A nanobody against a Bacillota thymidine kinase

The surface this nanobody covers on thymidine kinase, from an unclassified Bacillota bacterium, is built from several strands, their neighbouring loops and one side of a helix. It mixes hydrophobic and aromatic side chains with charged ones, many of them acidic. Every structure and binding outcome here is a prediction from a computed model, not a measurement.

Target sequence, possibly one domain of the enzyme: MRSIFFISGVFDSGKTTRLIKIFNDLPMGEAEGFACVKIYNDQQDTVGYALRRLSTNEELMFIYDKRFYDDSFEGHFEYERFVFSKNALRYVSDVIDKALKEPIIKTVFLDEIGTLELNDLGFNDILRKMIRSDKNIYLCINDRHIDDISRKYGINQYHCI

Starting nanobody: QVQLQESGGGLVQAGGSLRLSCAASGSDLSLQPVTWYRQAPGKQREWVATMFIEYPDSYASSVEGRFTLSRDNAKNTVYLQMNSLKPEDTAVYYCNLVARRREYWGQGTQVTVSS

The predicted pose of the binder on its target:
Amino acid sequence: MRSIFFISGVFDSGKTTRLIKIFNDLPMGEAEGFACVKIYNDQQDTVGYALRRLSTNEELMFIYDKRFYDDSFEGHFEYERFVFSKNALRYVSDVIDKALKEPIIKTVFLDEIGTLELNDLGFNDILRKMIRSDKNIYLCINDRHIDDISRKYGINQYHCI
Amino acid sequence: QVQLQESGGGLVQAGGSLRLSCAASGSDLSLQPVTWYRQAPGKQREWVATMFIEYPDSYASSVEGRFTLSRDNAKNTVYLQMNSLKPEDTAVYYCNLVARRREYWGQGTQVTVSS
Repeated sequence: MRSIFFISGVFDSGKTTRLIKIFNDLPMGEAEGFACVKIYNDQQDTVGYALRRLSTNEELMFIYDKRFYDDSFEGHFEYERFVFSKNALRYVSDVIDKALKEPIIKTVFLDEIGTLELNDLGFNDILRKMIRSDKNIYLCINDRHIDDISRKYGINQYHCI
Repeated sequence: QVQLQESGGGLVQAGGSLRLSCAASGSDLSLQPVTWYRQAPGKQREWVATMFIEYPDSYASSVEGRFTLSRDNAKNTVYLQMNSLKPEDTAVYYCNLVARRREYWGQGTQVTVSS
């Protein structure tokens, strides 16, 4: 029986660091997923977030704070103070979709689950596929969204960690 | 420290070809996505193409079918082959990657396509 884990906490509470540590402790080659890591400028401002593919450590720019966005994404949408790359979202969806079909992959990780997904945006579609799969799943979720996310995606049994 | 250097730009007639290079030190390009951007005078920087490691390369619709990414891992270099060049391809071309919680950019190489 597969398990679903919520790595929970408030904003900036080390959830991404915990997600990466859990991934690194699993058997090599049996897991896939993405973390969102902060990107800084020379003044140490947080200008945005990159996606890090956990199996390869490849990083690709994903989110800019609007103050620092220079119209460099092909395909984007805005949500509150942030600009999101549609190309990066497609990349995540394609990689996870392939991982869900791969028998050697036992566990899948996805960071930054919250308000976008509650509004049918962001990772909504790939998250539905993950929940219907037989894979173990780790999701980083803000504490305040746990109940709404579990209800929306029909997650009846999960572990908060 | 990661450093990127573009080269291969120049003046070319419309319909011609150029090959741009992005050479790196301080980062292994065989292990990182590399993205090409361009910026025409007075315009915002725009995405051109991304070379991935284990995922198909992606191209902006304005260049798809004309531009092709490749790499030489022994030289730690990514190439952008630009064919069927048009005056609207005139721009400074930059390569970019993300590593060590930072974005890194080259200094750029000028491409000028005359009609």

Residues are numbered sequentially along each chain, not by an antibody scheme. Each mutant makes one change to the running best, initially the starting nanobody, and is compared with it.

Mutant 1. E54T behaves in the model as a severely compromised binder. The binder's Glu54, in CDR2, only grazes target Arg53 and Glu58, yet the threonine version finds no reliable binding position. Such faint contacts do not explain the loss; perhaps a side chain branching next to the backbone disturbs the loop.

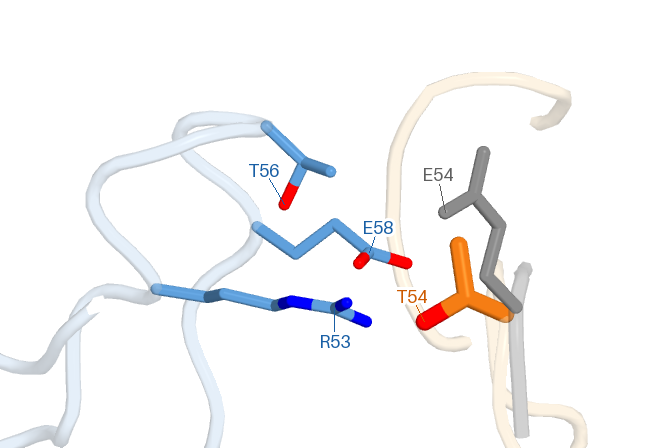
E54T laid onto the earlier design's pose, with the old side chain gray, the new one orange, and target Arg53, Thr56 and Glu58 blue. In every panel, a dashed line is a polar contact in that particular model; the text follows the consensus of the predictions, so the two can differ.

Mutant 2. With R102N installed, the nanobody is predicted to be a far inferior binder. Arg102 in CDR3 forms a salt bridge with target Asp42, on a loop. Asparagine is shorter and neutral, and the complex can no longer be modelled with confidence, which suggests that the charge pair matters.

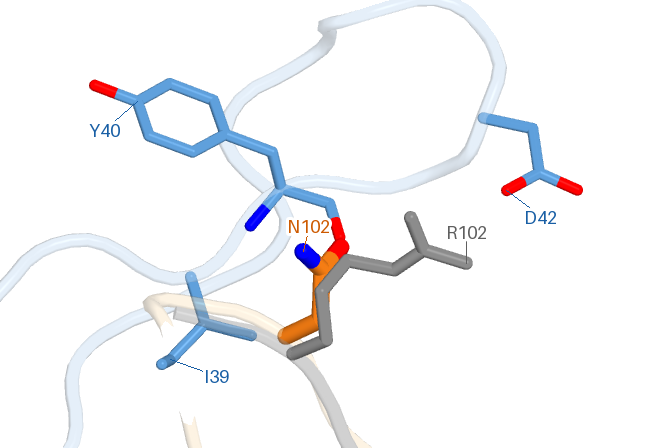
R102N beside target Ile39, Tyr40 and Asp42.

Mutant 3. In this model, V98D appears to leave the nanobody much worse at binding. Val98 in CDR3 rests against target Glu59 and Met61, both on a strand. Aspartate gives no dependable pose, plausibly because it brings a negative charge up to a glutamate and removes a hydrophobic partner for the methionine.

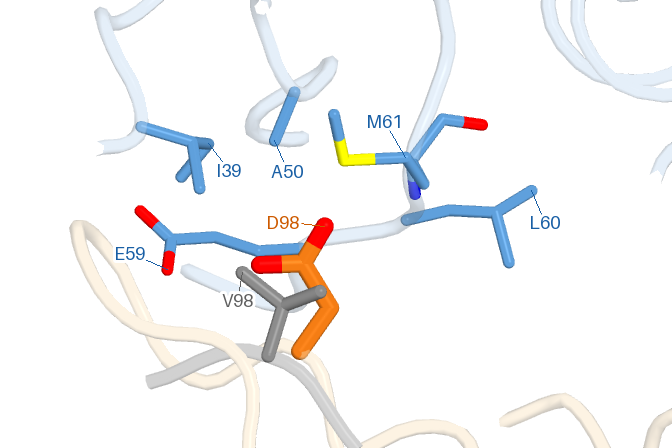
V98D laid onto the earlier design's pose, with target Ile39, Ala50, Glu59, Leu60 and Met61.

Mutant 4. The change is V98H, and the predicted verdict is strongly destabilizing for binding. Valine's fit against target Glu59 and Met61 again gives way to an uncertain pose. Histidine is not acidic, so charge repulsion cannot be the whole story; the site seems to reject a polar ring too.

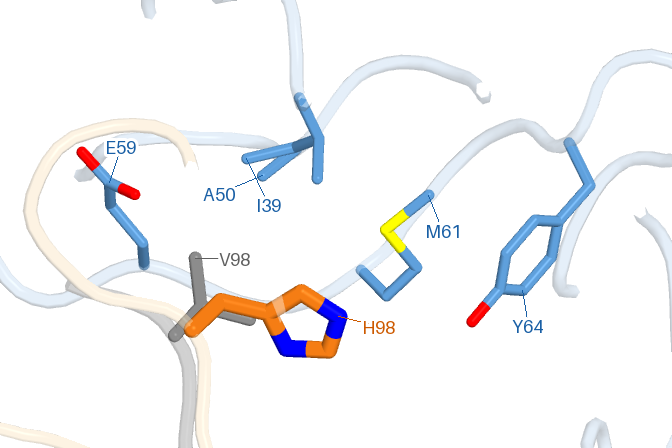
V98H among target Ile39, Ala50, Glu59, Met61 and Tyr64.

Mutant 5. Taken on its own, Y55V appears to disfavor binding in the model. Tyr55 in CDR2 lies against Tyr91 and Asp94 of the target helix and hydrogen bonds to the aspartate. Valine keeps only the Tyr91 contact, presumably for lack of reach and a hydroxyl. A new contact between binder Arg101 and target Val37 does not compensate.

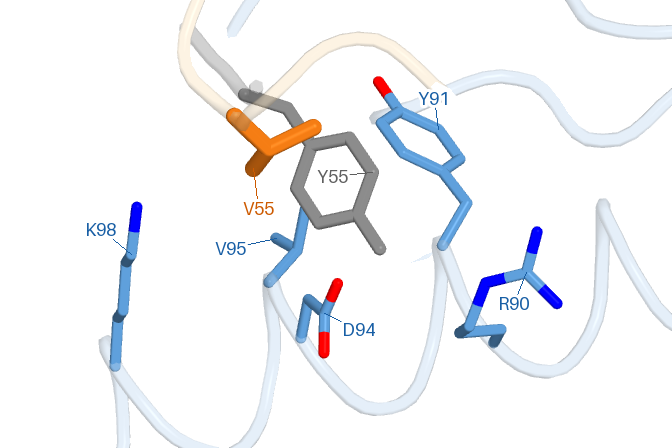
Y55V with target Arg90, Tyr91, Asp94, Val95 and Lys98.

Mutant 6. The R101T mutant should, by prediction, bind far less tightly than the running best. Arg101 in CDR3 lies against target Tyr40, and their backbones share a hydrogen bond. Threonine could make that bond in principle, but no convincing pose emerges. Its short, branched side chain may cover the ring poorly or shift the backbone.

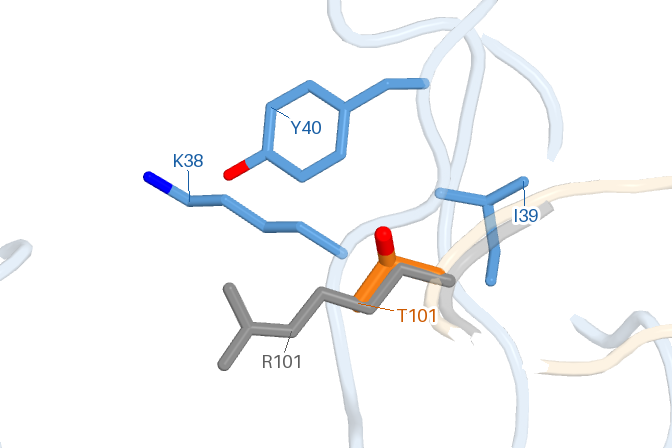
R101T next to target Lys38, Ile39 and Tyr40.

Mutant 7. L31V behaves in the model as roughly the equal of the running best. Leucine and valine at this CDR1 position both just brush target Glu58, so little seems to be at stake. Binder Gln44 gains a hydrogen bond to target Asp71 without evident benefit, and the starting design remains the running best.

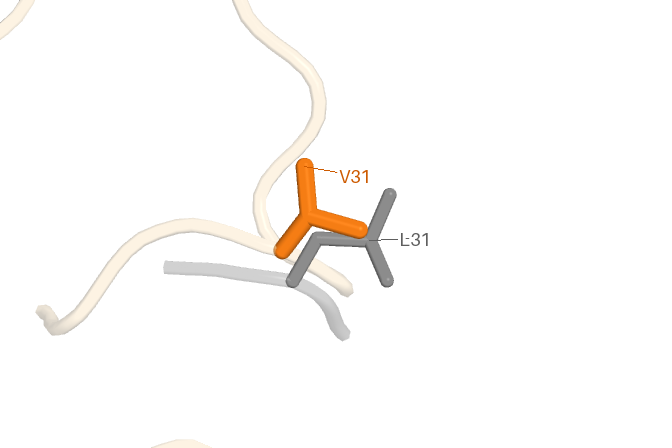
L31V, with no target residue near enough to be drawn.

Mutant 8. With P33T installed, the nanobody is predicted to be a far superior binder. Pro33 in CDR1 simply leans on target Glu58, whereas threonine hydrogen bonds to it. A hydroxyl suits a carboxylate, and this is the likeliest source of the gain. Hydrogen bonds also appear from binder Gln44 to target Asp71 and from binder Arg102 to the backbone of target Asn41, though the former brought no clear gain in mutant 7. P33T is carried forward.

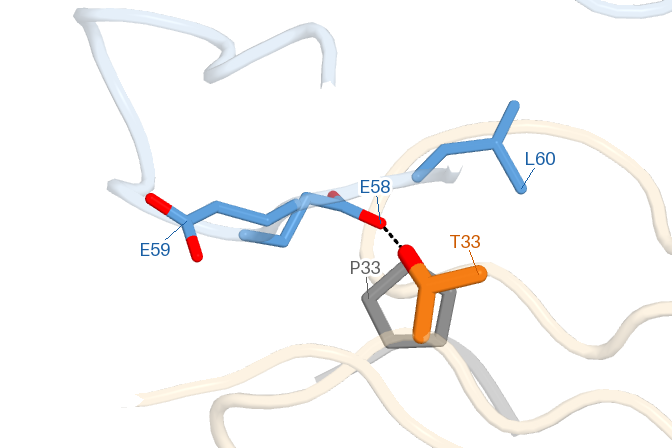
P33T beside target Glu58, Glu59 and Leu60.

Mutant 9. In this model, A99T appears to leave the nanobody much worse at binding. Ala99 in CDR3 has only glancing contact with target Glu59, and threonine yields no trustworthy pose. The contacts offer no explanation, although a larger side chain might crowd the loop.

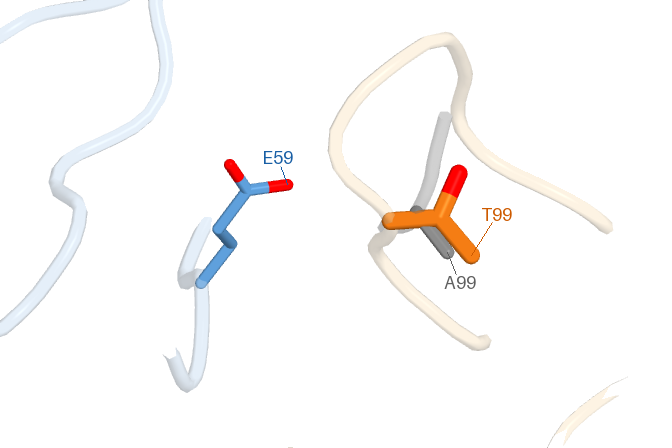
A99T laid onto the earlier design's pose, near target Glu59.

Mutant 10. The change is E103I, and the predicted verdict is stabilizing for binding. Glu103 in CDR3 sits against target Met61 and Tyr64, hydrogen bonding to the tyrosine. Isoleucine gives up that bond but still touches both and also reaches target Ile39. Binder Arg102 loses its bond to target Asn41. Covering a hydrophobic patch with a nonpolar side chain apparently outweighs these losses. The running best now carries P33T/E103I.

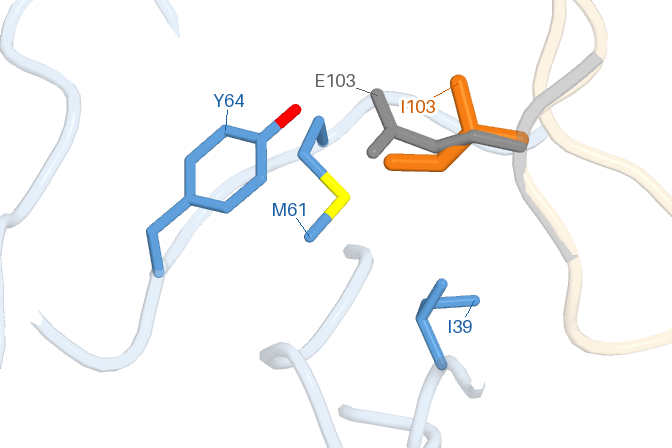
E103I against target Ile39, Met61 and Tyr64.

Mutant 11. Taken on its own, R101L appears to disfavor binding in the model. Leucine keeps both the backbone hydrogen bond and the packing with target Tyr40, and it removes a positive charge close to target Arg52. The contacts therefore do not account for the decline. Since threonine also fares badly, arginine's length may matter.

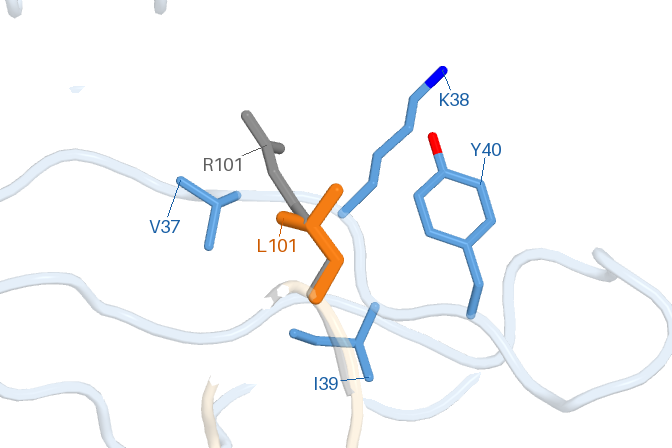
R101L with target Val37, Lys38, Ile39 and Tyr40.

Mutant 12. The V98G mutant is expected to bind far less tightly than the running best. Binder Val98 now nestles against target Ile39, Glu59 and Met61, and glycine leaves the pose unresolved. With aspartate and histidine also faring badly, the site seems to need hydrophobic filling, not merely an absence of clashes.

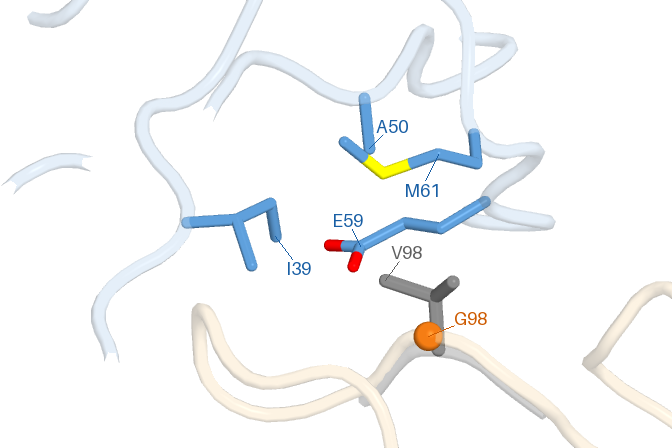
V98G among target Ile39, Ala50, Glu59 and Met61.

Mutant 13. R102K behaves in the model much like the running best. Lysine preserves the salt bridge to target Asp42 while losing the contact that arginine now makes with target Tyr40. Set beside R102N, this points to a long, positive side chain as the requirement. Arginine stays.

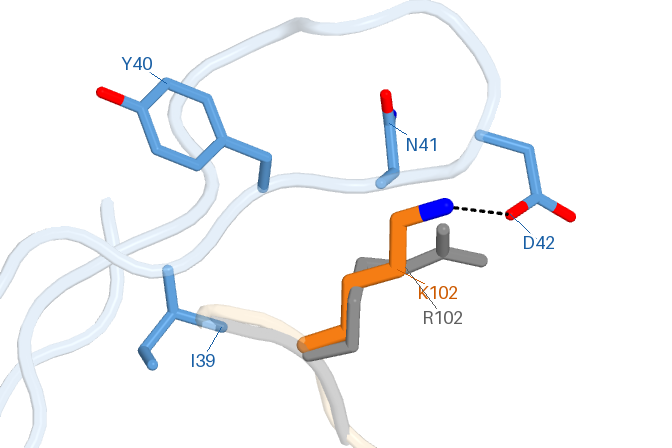
R102K with target Ile39, Tyr40, Asn41 and Asp42.

Mutant 14. With T50G installed, the nanobody is predicted to be an inferior binder. Thr50 in CDR2 lightly touches target Leu60, and glycine has no lasting target contact. Nearby, binder Ile53 gains a backbone hydrogen bond to target Arg53, while binder Glu54 slips off target Thr56. Threonine may therefore help hold CDR2 in shape.

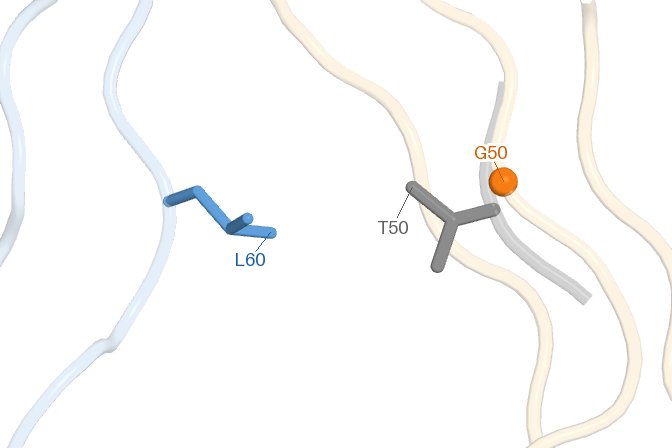
T50G near target Leu60.

Mutant 15. In this model, R100Y appears to leave the nanobody no better or worse at binding. Arginine and tyrosine at this CDR3 position both merely skim target Glu59, so neither the charge nor the ring seems to contribute much. The running best keeps arginine.

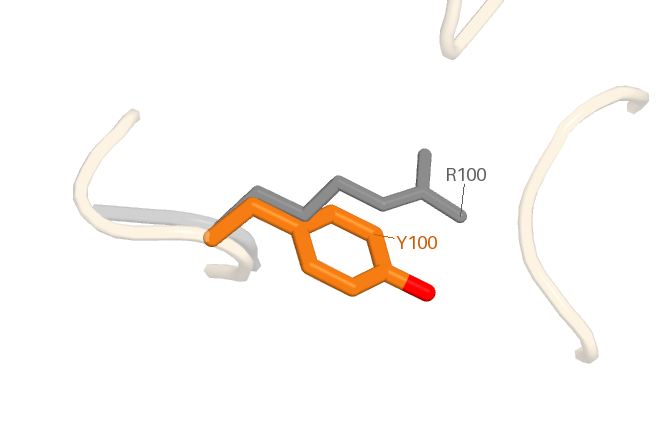
R100Y, with no target residue close enough to show.

Mutant 16. The change is Y55N, and the predicted verdict is strongly destabilizing for binding. Binder Tyr55 now spans target Tyr91, Asp94 and Val95, still hydrogen bonding to Asp94. Asparagine touches only Tyr91, and binder Glu54 loses a backbone hydrogen bond to target Arg53. Like valine, asparagine is probably too short, and it offers less nonpolar surface.

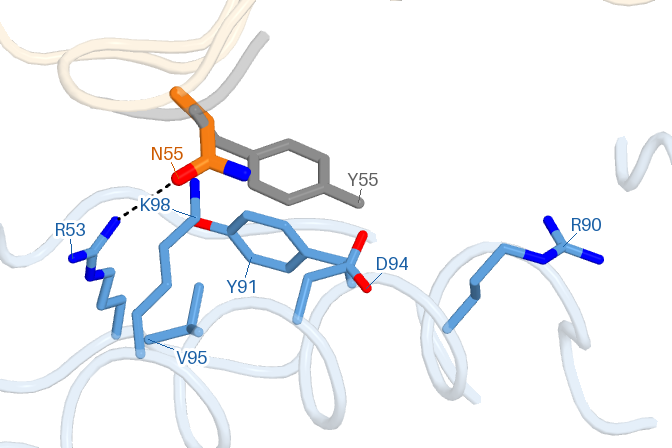
Y55N with target Arg53, Arg90, Tyr91, Asp94, Val95 and Lys98.

Mutant 17. Taken on its own, V98I appears to be binding-neutral in the model. Isoleucine keeps the contacts with target Glu59 and Met61 and trades Ile39 for Leu60. Unlike the other replacements here, it shares valine's branched, hydrophobic character, which likely explains the tolerance. Valine is retained.

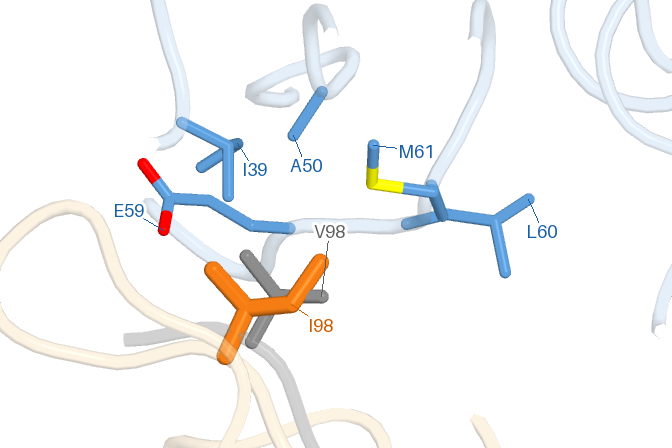
V98I among target Ile39, Ala50, Glu59, Leu60 and Met61.

The best design overall is P33T/E103I, predicted to bind far better than the starting nanobody, with a confidently modelled interface.

Final sequence: QVQLQESGGGLVQAGGSLRLSCAASGSDLSLQTVTWYRQAPGKQREWVATMFIEYPDSYASSVEGRFTLSRDNAKNTVYLQMNSLKPEDTAVYYCNLVARRRIYWGQGTQVTVSS

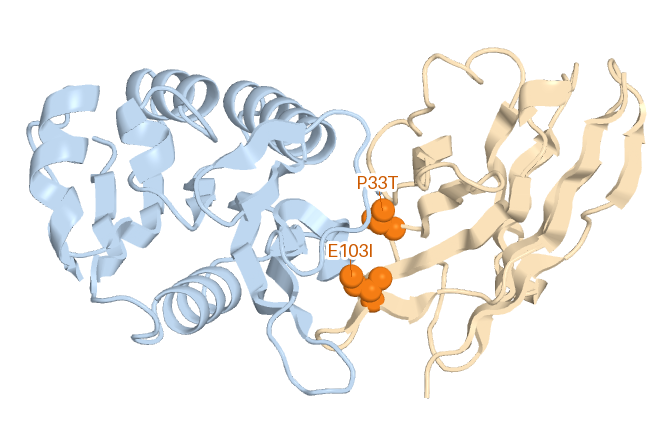
The final complex, with the target pale blue, the binder pale orange and the changed side chains, Thr33 and Ile103, as orange spheres.

What the predictions favor on this target is a hydrophobic centre with well-matched polar contacts around it. The patch around target Ile39, Met61 and Tyr64 is best served by branched nonpolar side chains: valine or isoleucine at binder position 98 and isoleucine at 103. Target Glu58 favors the hydrogen-bonding threonine at binder 33, and target Asp42 calls for arginine or lysine at 102. Tyrosine at 55 supplies both a ring and a hydroxyl for the target helix, while arginine is the preferred residue at 101, against target Tyr40.

Other modelled contacts go untested. In CDR2, Phe52 rests on target Leu60 and Tyr91, and Ile53 on Glu58. In the framework, Tyr37, Gln44, Arg45 and Trp47 meet target Ser72, Asp71, Asp70 and Glu74, respectively.

The predictions argue against polar residues or glycine at binder 98, shorter side chains at 55 and 101, and a short neutral one at 102. They also favor keeping binder Thr50, Glu54 and Ala99, which are sensitive despite their modest contacts, whereas positions 31 and 100 tolerate the changes tried.